The target is a DUF1508 domain-containing protein from a Deltaproteobacteria bacterium.

Target sequence: MKVMKTNMEDRSRYRITDSHRNQTFVGELRKDRDTYAWTWKGHIDFTDGHNFEFASQRSFVTAVEAEDYLRRFACARIDNRLSTMQPNRL

Starting minibinder sequence: MKKKKEVEFEDEELLKEVKAIFNFSFDAQFKSAQRQLGKKLKLRFFADKPKVYLDGDEISFKREAEIYNENGELLAIFSSTITLLDDN

Structure prediction before any mutation:
């Protein structure tokens, strides 16, 4: 049949770089070649110089789902550290 | 100093897939922002297609979107970058 390399679900690795409340986070998403499940790892670079490394605690069925959870995790960790941040900034 | 160069990108099928990932991610963040502020917002992408960059052998895609309130005031610019890595 076919192994399609024309979409993101056919790729095995990609990295996202994004920001939340002026803090940068980076995540690498990886698909296991045997199970096809997605996991992620990454880090947050806080503007005060602190670095926080993380990895997923479960696997995900799709890359889109994995990225959504990665983003939620990173944003929640940033929110937790920056408890006095400006509440109306997105 | 980063040496990213914006390039023309010709794999339209990959662009469509990357665009779909951006759309999902921005939509999720947009809905979260509406919940946090308790009001309806508007989201507008800067461009129809993501911008594409090369940094050595790494291909990156960048997309930005503006978030407005009901009065048309710009509240934020969301920016996200996806970098394709080698399969291994």
């Amino acid at each position: 049949m076919k192994v399609m390399k024309t979409n993101m679900e056919d790729r095995s690795r990609y990295r996202i770089t994004d920001s939340h409340r002026n803090q940068t986070f980076v995540g690498e998403l990886r698909k296991d070649r045997d199970t096809y499940a997605w996991t992620w790892k990454g880090h947050i670079d806080f503007t005060d110089g602190h670095n926080f490394e993380f990895a997923s605690q479960r696997s995900f069925v799709t890359a889109v789902e994995a990225e959504d959870y990665l983003r939620r995790f990173a944003c929640a960790r940033i929110d937790n550290r920056l408890s006095t941040m400006q509440p109306n900034r997105l | 100093m980063k040496k990213k160069k914006e390039v023309e990108f010709e794999d339209e099928e990959l662009l469509k897939e990357v665009k779909a990932i951006f759309n999902f991610s921005f939509d999720a963040q947009f809905k979260s922002a509406q919940r946090q502020l308790g009001k309806k917002l508007k989201l507008r992408f800067f461009a129809d297609k993501p911008k594409v960059y090369l940094d050595g052998d790494e291909i990156s895609f960048k997309r930005e979107a503006e978030i407005y309130n009901e009065n048309g005031e710009l509240l934020a610019i969301f920016s996200s970058t996806i970098t394709l890595l080698d399969d291994n």

All structures and binding outcomes here are computed predictions, and none has been checked by experiment.

## Mutant 1: K5R

K5R likely leaves complex formation about unaffected. Binder Lys5 lies in a loop with no lasting target contact, and arginine keeps its positive charge. The mutant cannot be placed reliably on the target, so its contacts are unknown. The parent sequence stays.

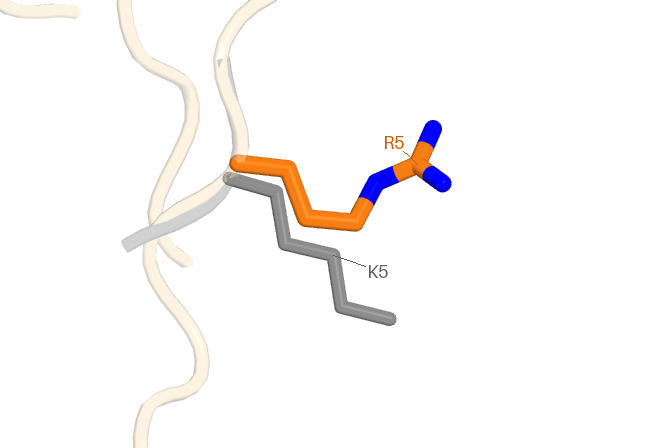
K5R laid onto the parent's pose, with the old side chain gray and the new one orange; target residues, blue in these close-ups, are too distant to be drawn. The close-ups each come from a single predicted structure, whose polar contacts are dashed; the discussion ignores those that don't recur across predictions.

## Mutant 2: S80P

Per the model, S80P probably does little to alter affinity for the target. Binder Ser80, in strand 4, only grazes target Thr17, Asp18 and Arg71, and proline does the same. Proline usually disrupts strands, but here it seems to have little interaction to spoil. Serine is retained.

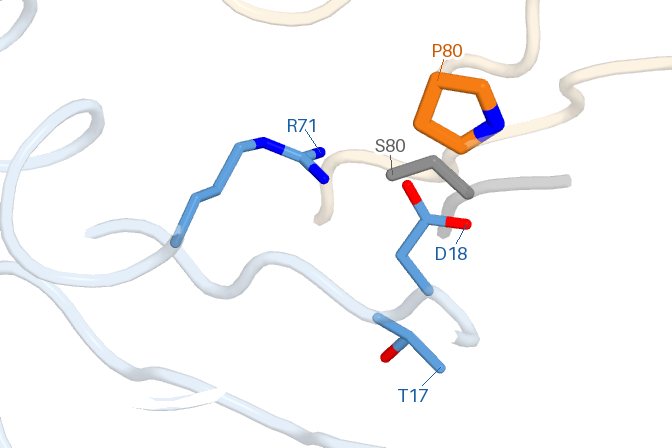
S80P with target Thr17, Asp18 and Arg71.

## Mutant 3: L85A

Scoring L85A suggests poorer binding to the target. Binder Leu85, just past strand 4, makes a backbone hydrogen bond with target Arg13 and rests against Arg13, Tyr14, Arg15 and Glu28. With alanine, no dependable binding arrangement emerges. A methyl group is probably too small to cover this patch, and the replacement is dropped.

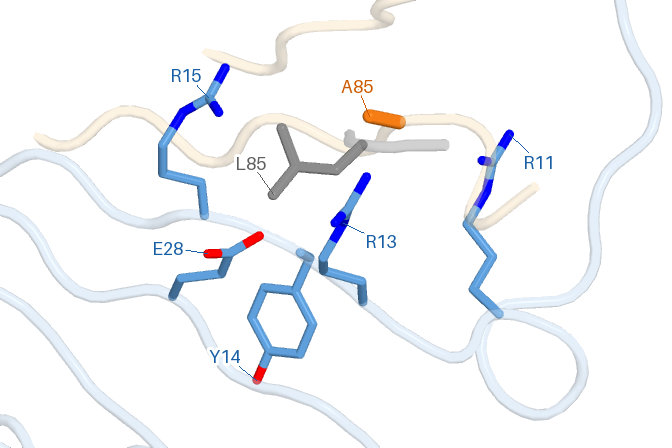
L85A with target Arg11, Arg13, Tyr14, Arg15 and Glu28.

## Mutant 4: V18M

V18M yields a binder predicted to grip the target about as firmly as the parent sequence does. Binder Val18, in helix 1, touches target Met8. Methionine does not hold that contact, and binder Ile82 also loses touch with target Tyr14. Both contacts appear dispensable, but with nothing gained, valine stays.

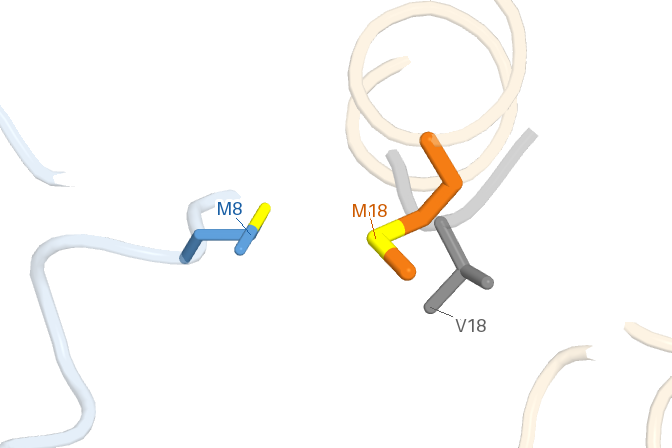
V18M with target Met8.

## Mutant 5: L85K

Here L85K is examined, and predicted binding is diminished by it. Lysine is long enough to replace binder Leu85 against target Arg13, Tyr14, Arg15 and Glu28, yet the mutant's placement is uncertain. It lacks leucine's branched shape and brings a positive charge toward arginines. Taken with L85A, this suggests a need for nonpolar bulk, and leucine is kept.

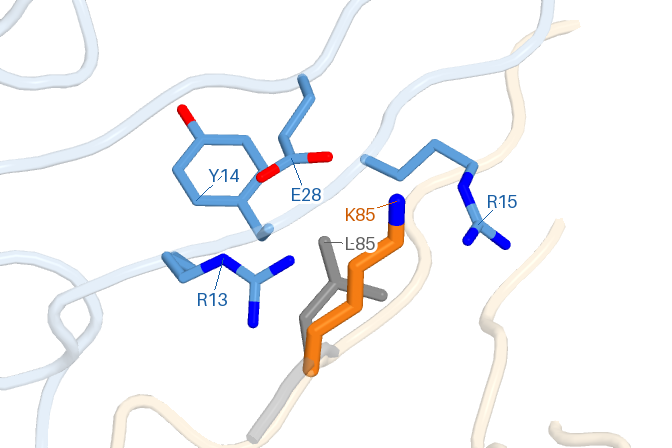
L85K laid onto the parent's pose, with target Arg13, Tyr14, Arg15 and Glu28.

## Mutant 6: A33K

The A33K mutant is assessed next, and its predicted binding is on par with that of the parent sequence. Binder Ala33, in helix 1, just brushes target Leu90, while lysine finds no regular partner. Binder Ser80 gains a hydrogen bond to target Arg71, but binder Ser25 loses one to target Glu67, and binder Leu37 leaves target Leu90. These changes may cancel out. The replacement is not adopted.

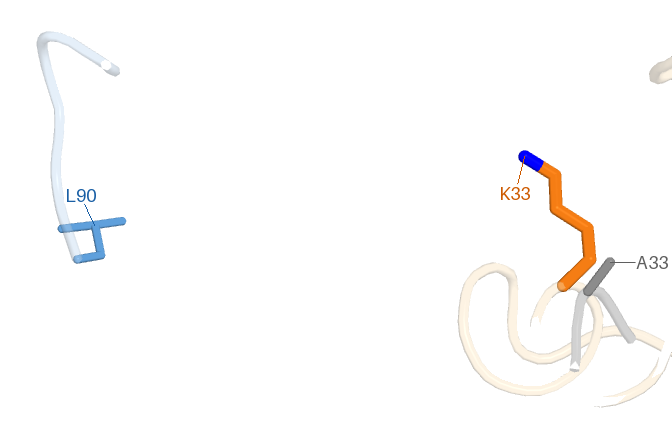
A33K with target Leu90.

## Mutant 7: I21R

I21R likely favors complex formation, and by a large margin. Binder Ile21, in helix 1, lies against target Met8, Val64 and Glu67. Arginine keeps the Met8 and Val64 contacts, forms salt bridges with target Glu9 and Glu67, and hydrogen-bonds to target Tyr14. It seems to suit a site with mixed chemistry: its hydrocarbon stem serves the nonpolar residues while its charged tip reaches the acidic ones.

Hydrogen bonds also appear elsewhere, from binder Gln36 to the backbone of target Arg89, from binder Ser80 to target Arg71, and between the backbones of binder Ser79 and target Ser19. The bond from binder Ser25 to target Glu67 goes, as does the backbone pairing of binder Leu85 with target Arg13. This mutant becomes the parent sequence.

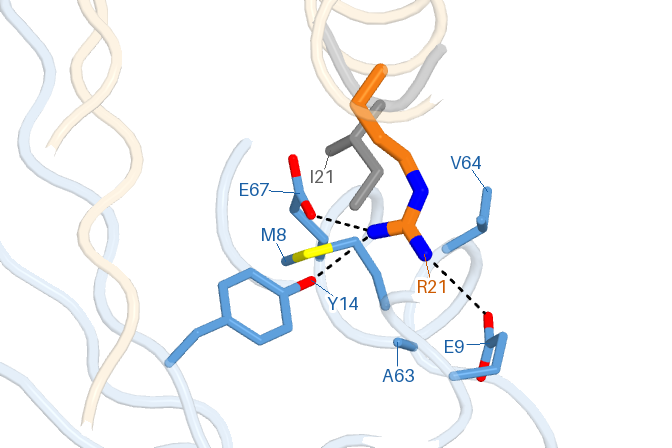
I21R with target Met8, Glu9, Tyr14, Ala63, Val64 and Glu67.

## Mutant 8: S80V

Per the model, S80V probably lowers affinity for the target sharply. Binder Ser80 now hydrogen-bonds to target Asp18 and Arg71. Valine, which has no hydroxyl, merely rests against Asp18, and neighboring binder Ser79 loses its backbone pairing with target Ser19. Proline was tolerated when this position was only loosely engaged, so the serine seems to matter once its hydrogen bonds have formed. It is retained.

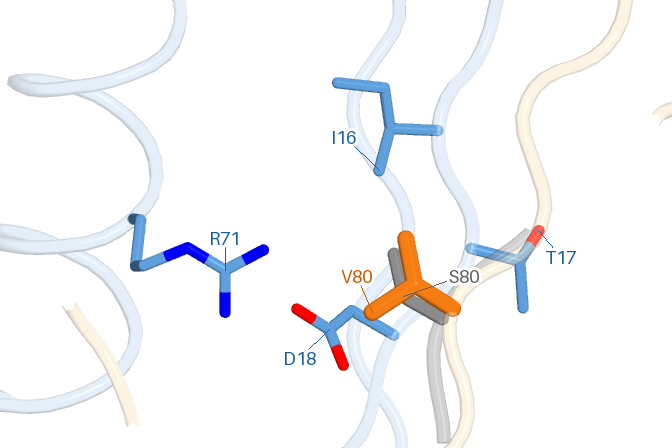
S80V with target Ile16, Thr17, Asp18 and Arg71.

## Mutant 9: S79P

Scoring S79P suggests much poorer binding to the target. Binder Ser79 pairs its backbone with target Ser19, helping to join strand 4 to the target's strand. Proline has no amide hydrogen to donate and restricts the backbone's shape, which probably breaks this pairing. The mutant has no trustworthy modelled position on the target and is discarded.

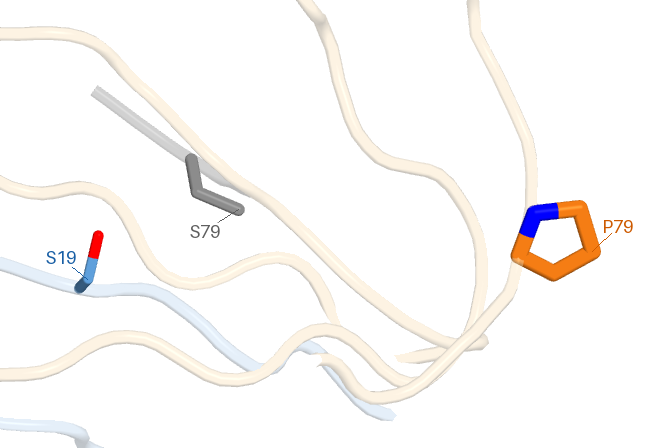
S79P laid onto the parent's pose, with target Ser19.

## Mutant 10: R21K

R21K yields a binder expected to grip the target far less firmly than the parent sequence does. Lysine keeps binder Arg21's salt bridge with target Glu67, its hydrogen bond to Tyr14 and its contact with Met8, but loses Glu9 and Val64. Binder Ser80 also loses its bond to target Arg71. Positive charge alone appears insufficient, perhaps because arginine's longer reach and broad guanidinium group engage more partners at once. Arginine stays.

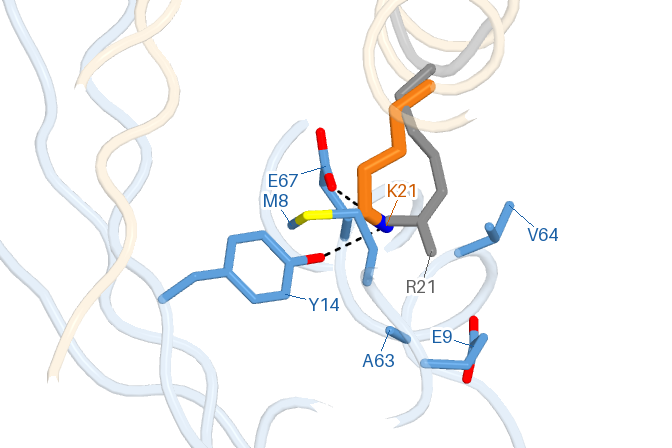
R21K with target Met8, Glu9, Tyr14, Ala63, Val64 and Glu67.

## Mutant 11: T83I

Here T83I is examined, and predicted binding is greatly diminished by it. Binder Thr83, in strand 4, pairs its backbone with target Arg15. Isoleucine keeps that bond and packs against the arginine, but salt bridges vanish between binder Glu58 and target Arg15, and between binder Asp87 and target Lys5. The larger nonpolar group may disturb Arg15, although the local contacts do not fully explain so large a drop. Threonine is kept.

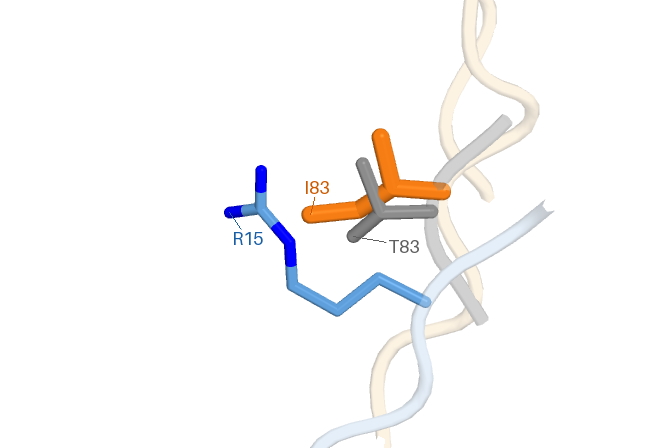
T83I with target Arg15.

## Mutant 12: L84Q

For the L84Q mutant, predicted binding is much weaker than that of the parent sequence. Binder Leu84, at the end of strand 4, sits against target Met8 and Arg11. Glutamine is similar in size but polar, and the model cannot settle on a complex for it. The position probably depends on hydrophobic packing, so leucine remains.

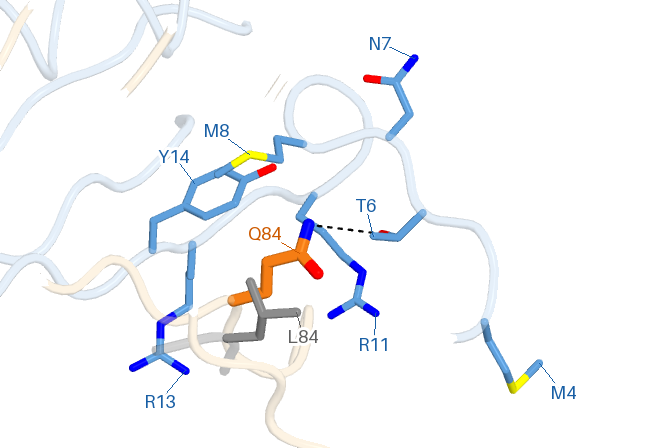
L84Q with nearby target residues, including Met8, Arg11, Arg13 and Tyr14.

## Mutant 13: L14F

L14F likely leaves complex formation essentially unaffected. In the parent sequence, binder Leu14 of helix 1 touches target Thr6. The larger phenylalanine also reaches Asn7 and Met8, and binder Phe9 picks up target Val3. Extra contact near the target's N-terminus thus brings no clear predicted benefit, and the replacement is not carried forward.

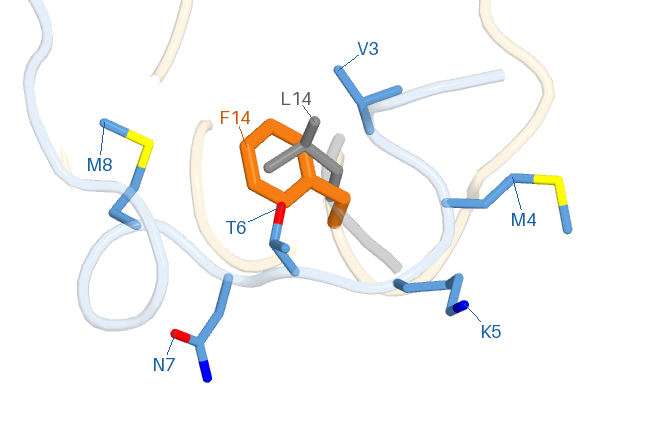
L14F with the target stretch from Val3 to Met8.

## Mutant 14: S79R

Per the model, S79R probably lowers affinity for the target. The hydrogen bonds from binder Ser79 to target Ser19 disappear, and arginine only skims Thr17, Asp18 and Ser19. Binder Asp87 also loses its links to target Lys5 and Ser12. Unlike proline, arginine can donate a backbone hydrogen bond, so its bulk may be what unsettles the pairing. Serine stays.

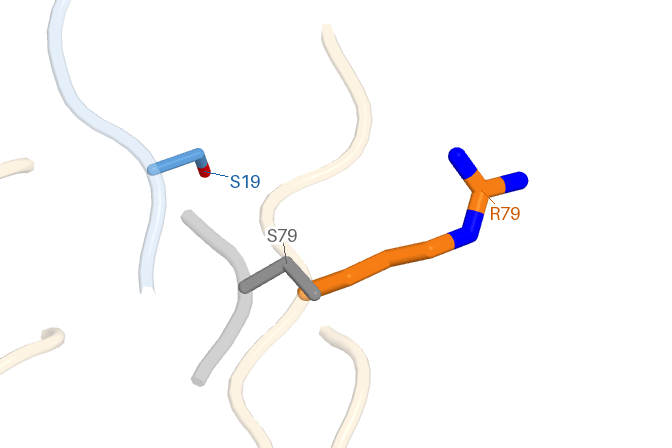
S79R with target Ser19.

## Mutant 15: Q36L

Scoring Q36L suggests better binding to the target. Binder Gln36, in helix 1, hydrogen-bonds to the backbone of target Arg89. Leucine gives up that bond and nestles against target Arg21, Asn88, Arg89 and Leu90. A nonpolar side chain plausibly suits Leu90 and the hydrocarbon portions of these arginines.

Along the helix, binder Ala28 gains contact with target Arg71 and Arg72, and binder Gln29 with target His20. Meanwhile, packing is lost between binder Arg21, Phe24 and Ser25 and target Met8, Asp68 and Arg71, respectively. The helix appears to resettle with more support from its later turns. Q36L joins I21R in the parent sequence.

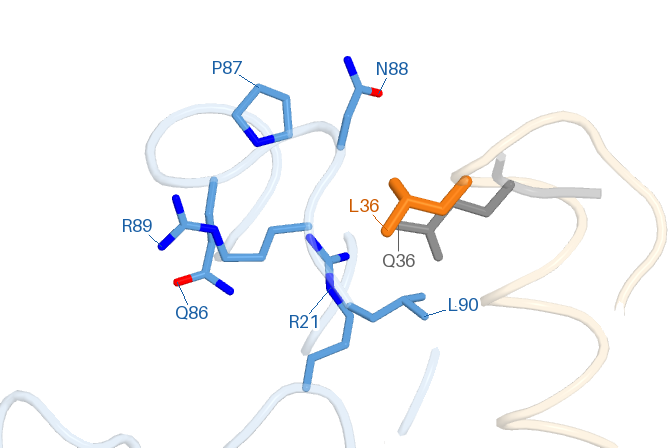
Q36L with target Arg21 and the stretch from Gln86 to Leu90.

## Mutant 16: S80V

S80V, now made alongside Leu36, yields a binder predicted to grip the target far less firmly than the parent sequence does. Binder Ser80 still hydrogen-bonds to target Asp18 and Arg71, and with valine no reliable complex is modelled. Leu36 does not appear to make up for the missing hydroxyl, and serine is again retained.

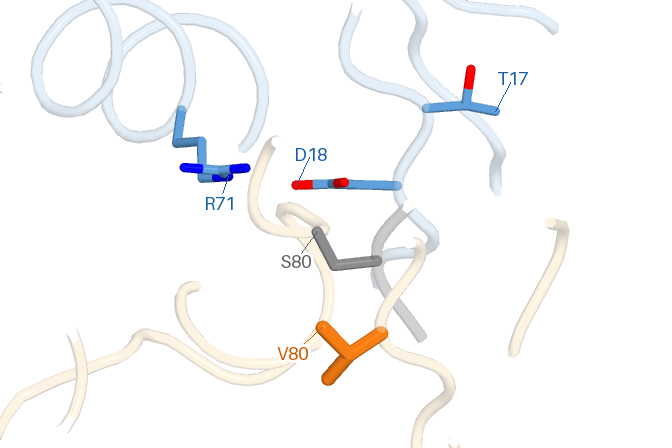
S80V laid onto the parent's pose, with target Thr17, Asp18 and Arg71.

## Mutant 17: S32D

Here S32D is examined, and computed binding is diminished by it. Binder Ser32, in helix 1, hydrogen-bonds to target His20 and Asp79, whereas aspartate holds no stable contact. It cannot donate a hydrogen bond as the hydroxyl does, and Asp79 probably repels it. Binder Ala28 and Gln29 also lose the contacts that came with Q36L. The replacement is dropped.

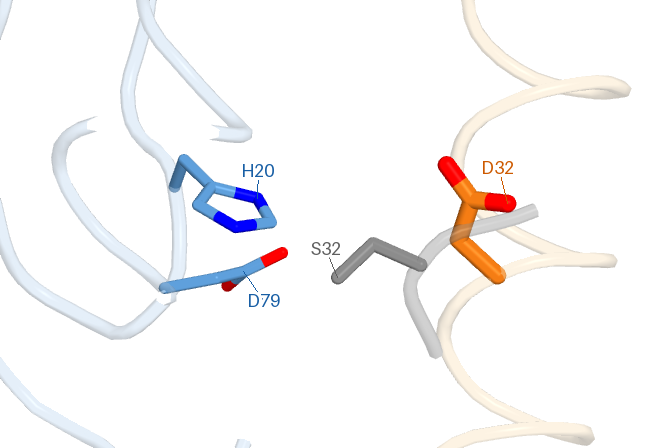
S32D with target His20 and Asp79.

## Mutant 18: A33L

Turning to the A33L mutant, predicted binding is weaker than that of the parent sequence. Binder Ala33 now sits against target Leu90. Leucine fails to keep this contact, and binder Leu36 comes away from target Arg21, Asn88 and Arg89. Lysine was tolerated here in the starting design, so bulk may become costly only once this end of the helix fits closely. Alanine is kept.

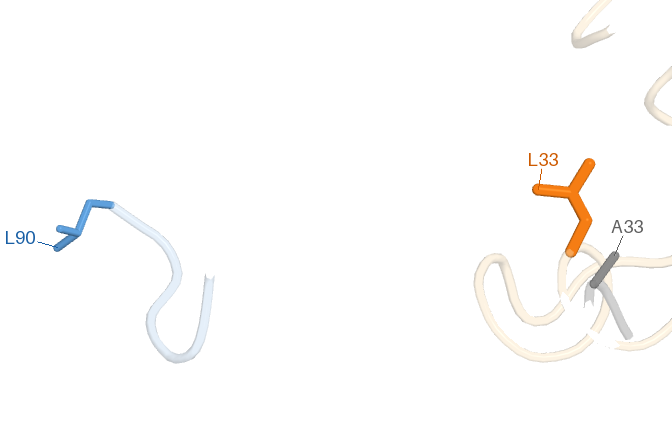
A33L with target Leu90.

## Mutant 19: S25Q

S25Q likely disfavors complex formation. Binder Ser25, in helix 1, hydrogen-bonds through its backbone to target Arg71, while glutamine only leans against that residue. Binder Arg21 regains target Met8, but binder Ala28 loses target Arg71 and Arg72, and binder Gln29 loses target His20. The longer side chain may keep the helix from approaching closely. Serine remains.

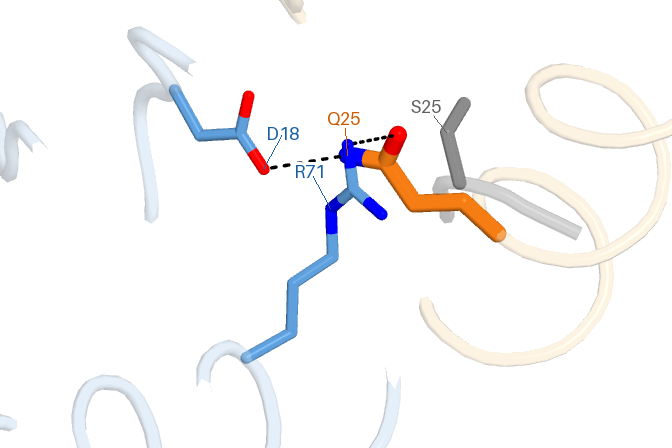
S25Q with target Asp18 and Arg71.

## What the predictions favor

The best design is I21R+Q36L, which has a confidently modelled interface and is predicted to bind far better than the starting design.

Final sequence: MKKKKEVEFEDEELLKEVKARFNFSFDAQFKSAQRLLGKKLKLRFFADKPKVYLDGDEISFKREAEIYNENGELLAIFSSTITLLDDN

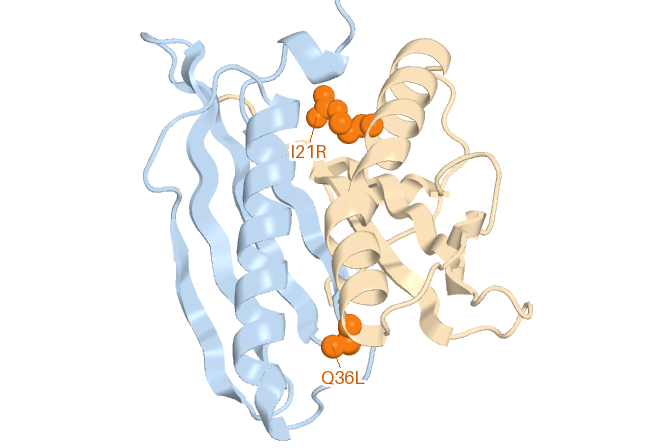
The final complex, with the target pale blue, the binder pale orange and the side chains that differ from the start as orange spheres.

The predictions favor a binder that meets this target with both a helix and a strand. On the helix, binder position 21 prefers arginine to isoleucine or lysine, and in the final model it engages target Tyr14, Val64 and Glu67. Position 36 prefers nonpolar leucine against target Arg21 and the C-terminal residues. Between them, small side chains fare best: Ser25 by target Arg71, Ser32 bonding to target His20 and Asp79, and Ala33 against target Leu90.

On the strand, binder Ser79, Thr81 and Thr83 pair their backbones with target Ser19, Thr17 and Arg15, while Ser80 supplies hydrogen bonds to target Asp18 and Arg71. Binder Leu84 and Leu85 provide nonpolar bulk, the first against target Met8 and Arg11 and the second across target Arg13 to Arg15.

In this arrangement, the predictions argue against proline or arginine at binder position 79, larger nonpolar replacements for Ser80 or Thr83, and small or polar substitutes for the leucines at 84 and 85. They also disfavor a negative charge at position 32 and added bulk at positions 25 and 33.